# Substitutions in a minibinder against a Magnetococcus hemerythrin-like protein

The target is a hemerythrin-like domain-containing protein from Magnetococcus.

Target sequence: MNLTMVELGVPFMDAQHQAFVDRLTELADKPEAELLAAFPTLVSELESHFAQEEELMASCGFGAIGEHTGEHKRLLSECAMLSRFAKRGGAPAIIRFMQSELPRWFHTHLETMDAALAVHAQR

Starting binder: HLTREERIREYKYKARSYSEEADRIFRRINELLDNSDGDDEEIRELIAEFLEAKKQRFKYLLLVKEAQ

Nothing here rests on measured binding; every structure and effect is a prediction.

## Step 1: N30E

N30, on the binder's first helix, hydrogen-bonds to the target's R84. Predicted affinity after N30E turns out essentially unchanged. The glutamate only grazes R84, so the salt bridge one might expect never forms. The original hydrogen bond seems dispensable, and the starting design remains the current lead.

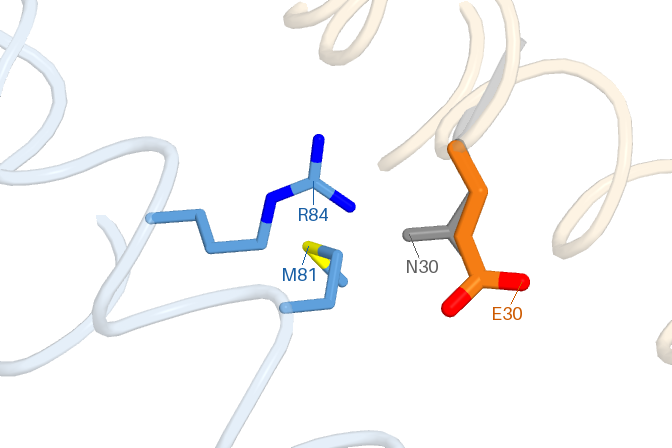
N30E near the target's M81 and R84, with the old side chain gray, the new one orange and target residues blue. Dashes in these pictures mark polar contacts in a single prediction; the text goes by what most predictions agree on, which may be fewer bonds.

## Step 2: N35Y

The binder's N35 lies in a loop and just brushes the target's R88. Modelled binding of N35Y is on par with the current lead, which stays. A backbone hydrogen bond to R88 appears, but the ring finds nothing to rest against.

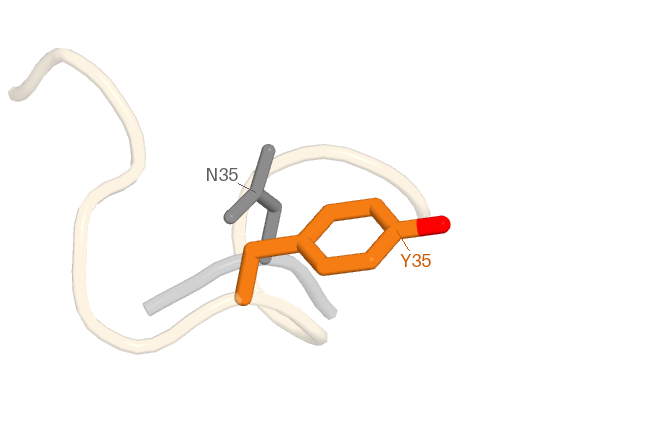
N35Y, with no target residue near enough to draw.

## Step 3: S19D

S19, on the binder's first helix, hydrogen-bonds to the target's R74. The computed verdict on S19D is an equivalent binder, so serine stays. Aspartate makes a salt bridge to R74, but trading one polar contact for another probably yields little once the charge gives up its water.

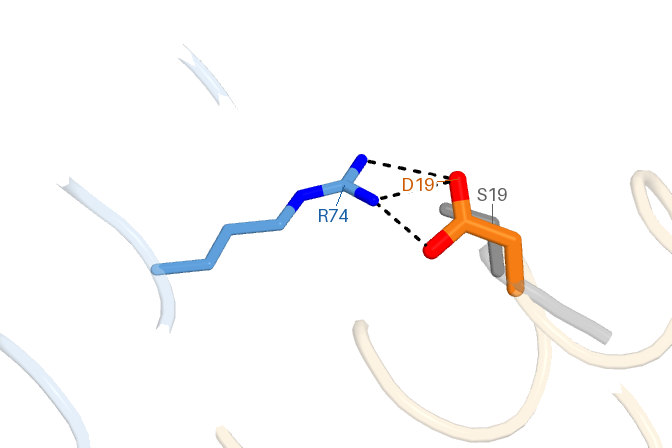
S19D beside the target's R74.

## Step 4: L33A

Late in the binder's first helix, L33 lies against the target's R84 and F85 and makes a backbone hydrogen bond to R84. Put simply, L33A is predicted to make the binder stick far less tightly. Alanine retains only the F85 contact, and the binder's D40 and R44 come off that ring. Leucine probably fills space that a methyl group cannot, and it stays.

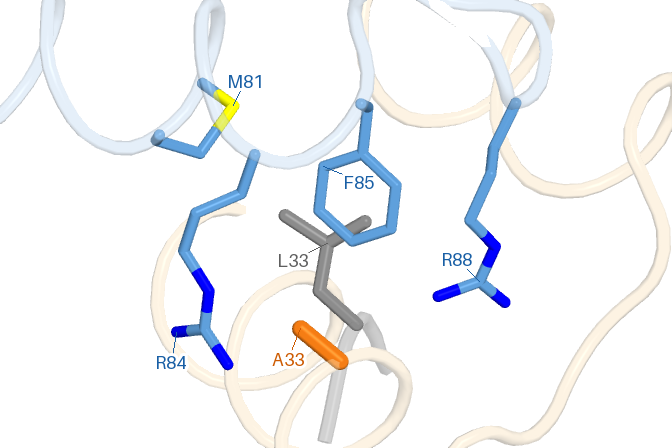
L33A among the target's M81, R84, F85 and R88.

## Step 5: I43M

I43, on the binder's second helix, also rests on the target's F85. Against the current lead, I43M is predicted to leave a much poorer binder and is dropped. Methionine still reaches F85, but the binder's D40 no longer does. Isoleucine's compact, branched shape may hold this corner together better than a flexible chain.

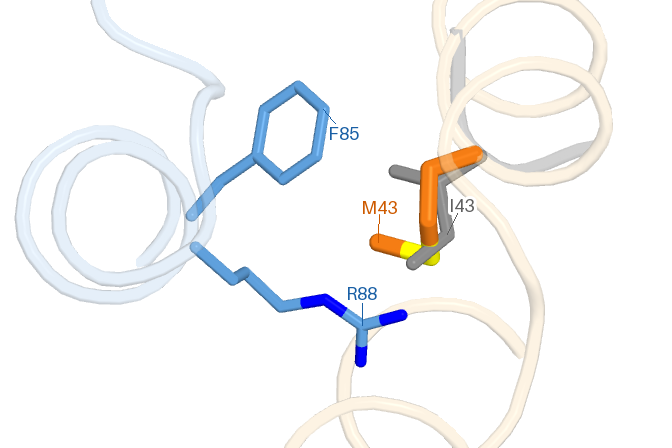
I43M near the target's F85 and R88.

## Step 6: I29L

I29, on the binder's first helix, packs against the target's M81. Computed affinity following I29L comes out lower, so isoleucine stays. Leucine has the same volume but hardly reaches M81, which suggests that the position of the branch matters as well as hydrophobicity.

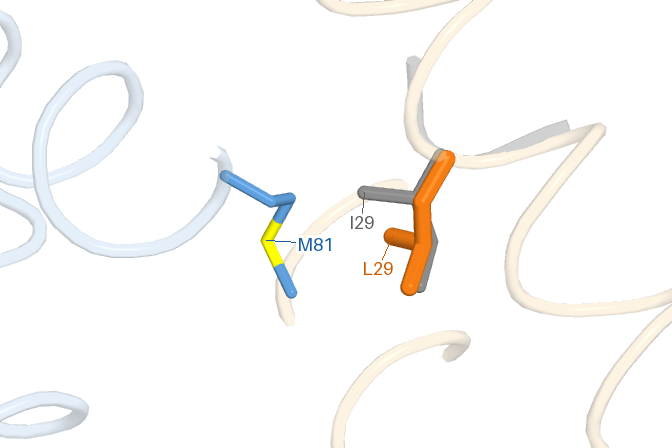
I29L beside the target's M81.

## Step 7: K54R

K54, on the binder's second helix, forms a salt bridge with the target's E78. Modelled binding of K54R is stronger, and this variant becomes the current lead. Arginine keeps E78 and adds the target's E101. Its broad guanidinium group can serve two carboxylates at once, which likely explains the gain.

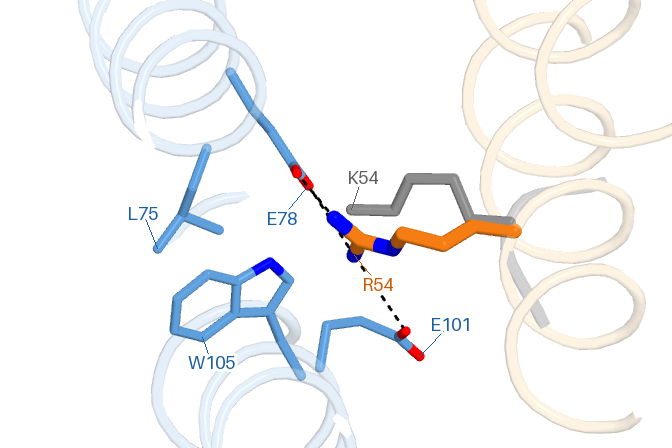
K54R among the target's L75, E78, E101 and W105.

## Step 8: F50H

A turn earlier, the binder's F50 lies against the target's E78. The predicted verdict on F50H is an impaired binder, and it is discarded. Histidine keeps that contact and adds a hydrogen bond to E78, but the binder's S19 and L33 lose hydrogen bonds to the target. A smaller, polar ring may seat the helices less well.

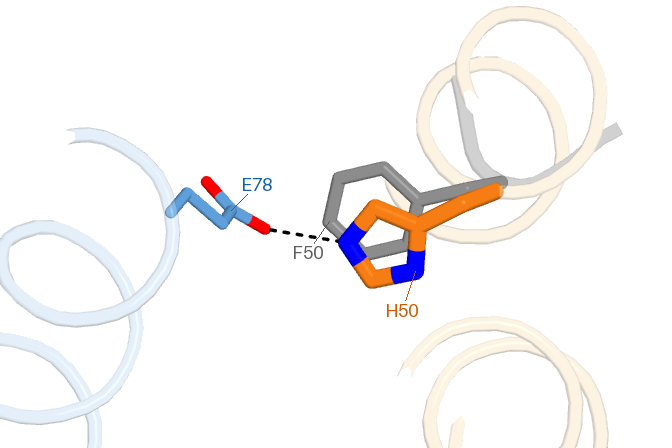
F50H beside the target's E78.

## Step 9: A48E

A48, on the binder's second helix, has no lasting contact with the target. With A48E, the binder is expected to stick about as tightly as before, so alanine stays. Glutamate reaches the target's R96, but this salt bridge is probably too exposed to water to add much.

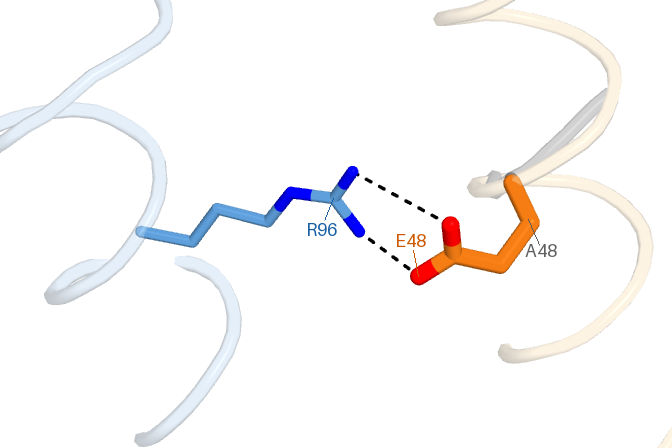
A48E beside the target's R96.

## Step 10: D34P

D34, at the end of the binder's first helix, pairs with the target's R84. D34P is predicted to leave a far poorer binder than the current lead and is rejected. Proline makes no stable contact, and backbone hydrogen bonds from the binder's L33 to R84 and G38 to the target's R88 also vanish. Lacking an amide hydrogen, proline may distort the helix end, so the lost charge need not be the whole explanation.

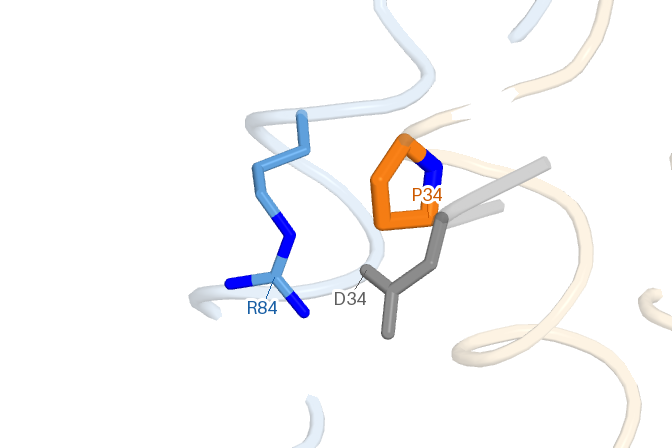
D34P near the target's R84.

## Step 11: D40E

Early in the binder's second helix, D40 touches the target's F85 and forms a salt bridge with its R88. Predicted affinity after D40E is about the same, and aspartate stays. Glutamate keeps F85 and reaches the target's G89 but gives up the salt bridge, which therefore seems replaceable.

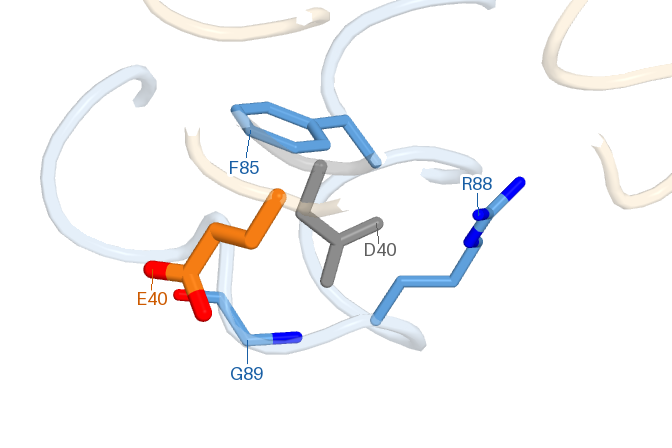
D40E near the target's F85, R88 and G89.

## Step 12: I43M

The binder's I43, resting on the target's F85, is again changed to methionine, now alongside R54. Modelled binding is weaker than that of the current lead, so isoleucine remains. Methionine touches F85, but the binder's D40 and L33 both lose it, again suggesting that this position organizes its neighbors.

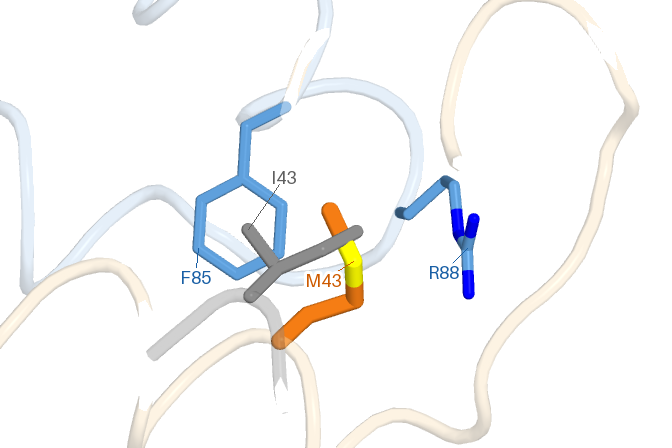
I43M in the K54R background, near the target's F85 and R88.

## Step 13: F26W

F26, on the binder's first helix, covers the target's S77, E78 and M81. The computed verdict on F26W is a weaker binder, and it is set aside. Tryptophan touches the same residues, while the binder's F50 loses E78. The larger ring may crowd its neighbor without gaining a partner.

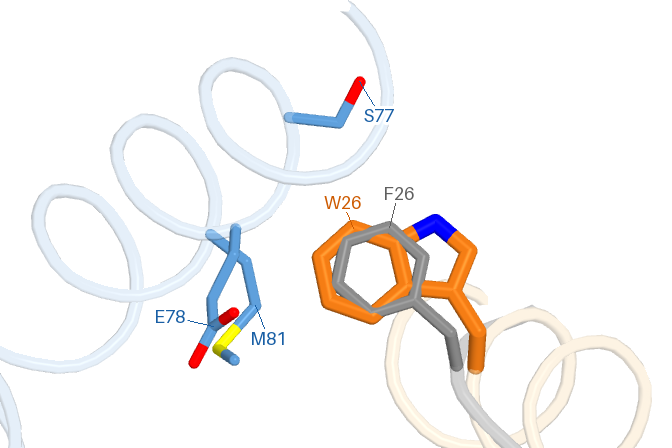
F26W over the target's S77, E78 and M81.

## Step 14: L33F

In the current lead, L33 contacts the target's M81, R84 and F85, with a backbone hydrogen bond to R84. L33F is predicted to make the binder stick much less tightly and is dropped. Phenylalanine loses M81 and the hydrogen bond, and the binder's R54 loses its bridge to the target's E101. With alanine also costly, this site appears to need leucine's size and shape.

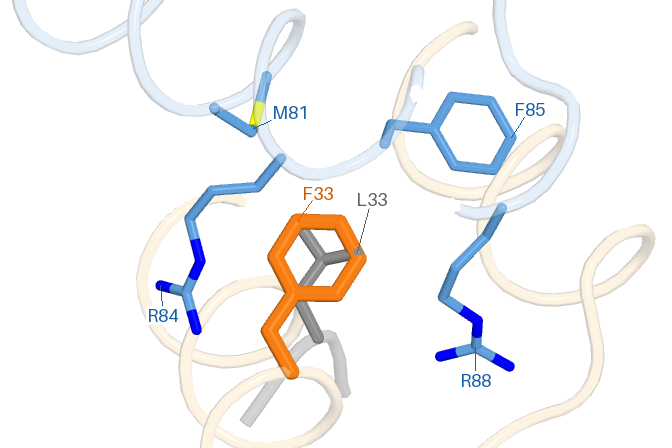
L33F among the target's M81, R84, F85 and R88.

## Step 15: R57E

R57, on the binder's second helix, pairs with the target's E71 but sits close to its positively charged R74. R57E is predicted to give a better binder, and K54R/R57E becomes the current lead. Glutamate reverses the arrangement, pairing with R74 while lying near E71. That might seem an even trade, but the binder's R54 now picks up E71, so the gain plausibly comes from a better-matched network of charges.

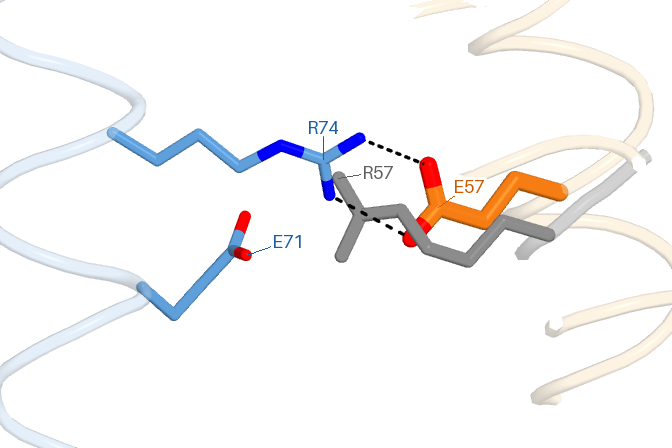
R57E near the target's E71 and R74.

## Step 16: I43D

The binder's I43, still against the target's F85, now becomes aspartate. Computed affinity turns out far lower, and the current lead stands. Aspartate touches F85 and gains a salt bridge to the target's R88, yet the binder's D40 leaves F85, as it does with methionine. Isoleucine's fit again seems to matter, and partly burying a charge probably adds to the cost.

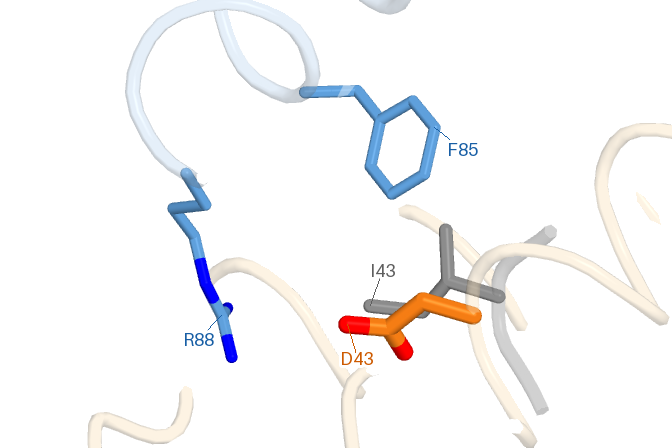
I43D near the target's F85 and R88.

## Step 17: R44F

Next along the helix, the binder's R44 also leans on the target's F85. Modelled binding of R44F is level with the current lead, so arginine stays. The ring keeps F85 and spreads onto the target's G90, P92 and A93; the contacts do not explain why this brings no gain.

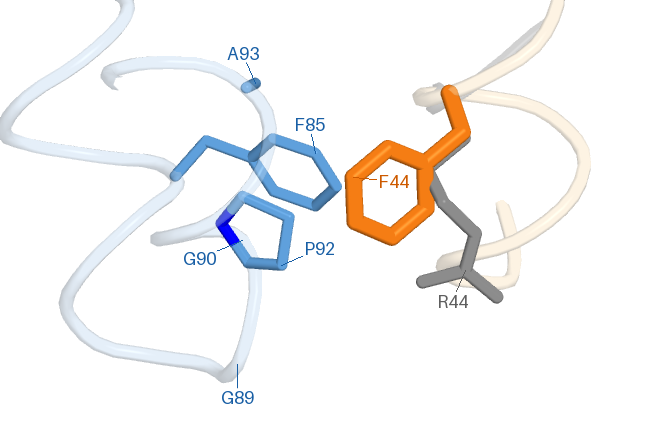
R44F near the target's F85, G89, G90, P92 and A93.

## The K54R/R57E design

The best design overall carries K54R/R57E. It is predicted to bind far better than the starting binder, and its interface is modelled with confidence.

Final binder: HLTREERIREYKYKARSYSEEADRIFRRINELLDNSDGDDEEIRELIAEFLEARKQEFKYLLLVKEAQ

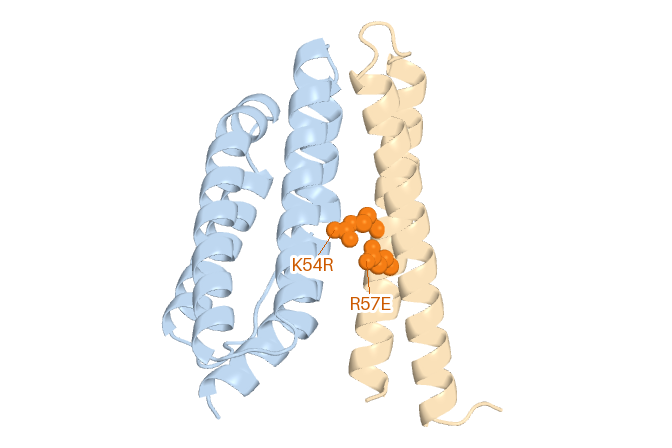
The final complex, with the target pale blue, the binder pale orange and the side chains that differ from the start as orange spheres.

## What this target wants

The predictions favor closely fitted hydrophobic side chains along the target helix running from E78 through M81 to F85. On the binder, that means phenylalanine at 26 and 50, isoleucine at 29 and 43, and leucine at 33. Every replacement tried at these positions lowers predicted binding, most sharply at 33 and 43. The binder's I47, L51, F58 and L62 extend the packing but are untested.

Beside this patch, the target's E71, R74, E78 and E101 favor complementary charges: arginine at binder position 54 to span the glutamates, and glutamate at 57 to meet R74. The substitutions tried at binder positions 19, 30, 35, 40, 44 and 48 make little predicted difference, even when they add a salt bridge.

The predictions argue against resizing or reshaping the fitted hydrophobic residues, putting polar groups in their place, or replacing the binder's D34 with proline.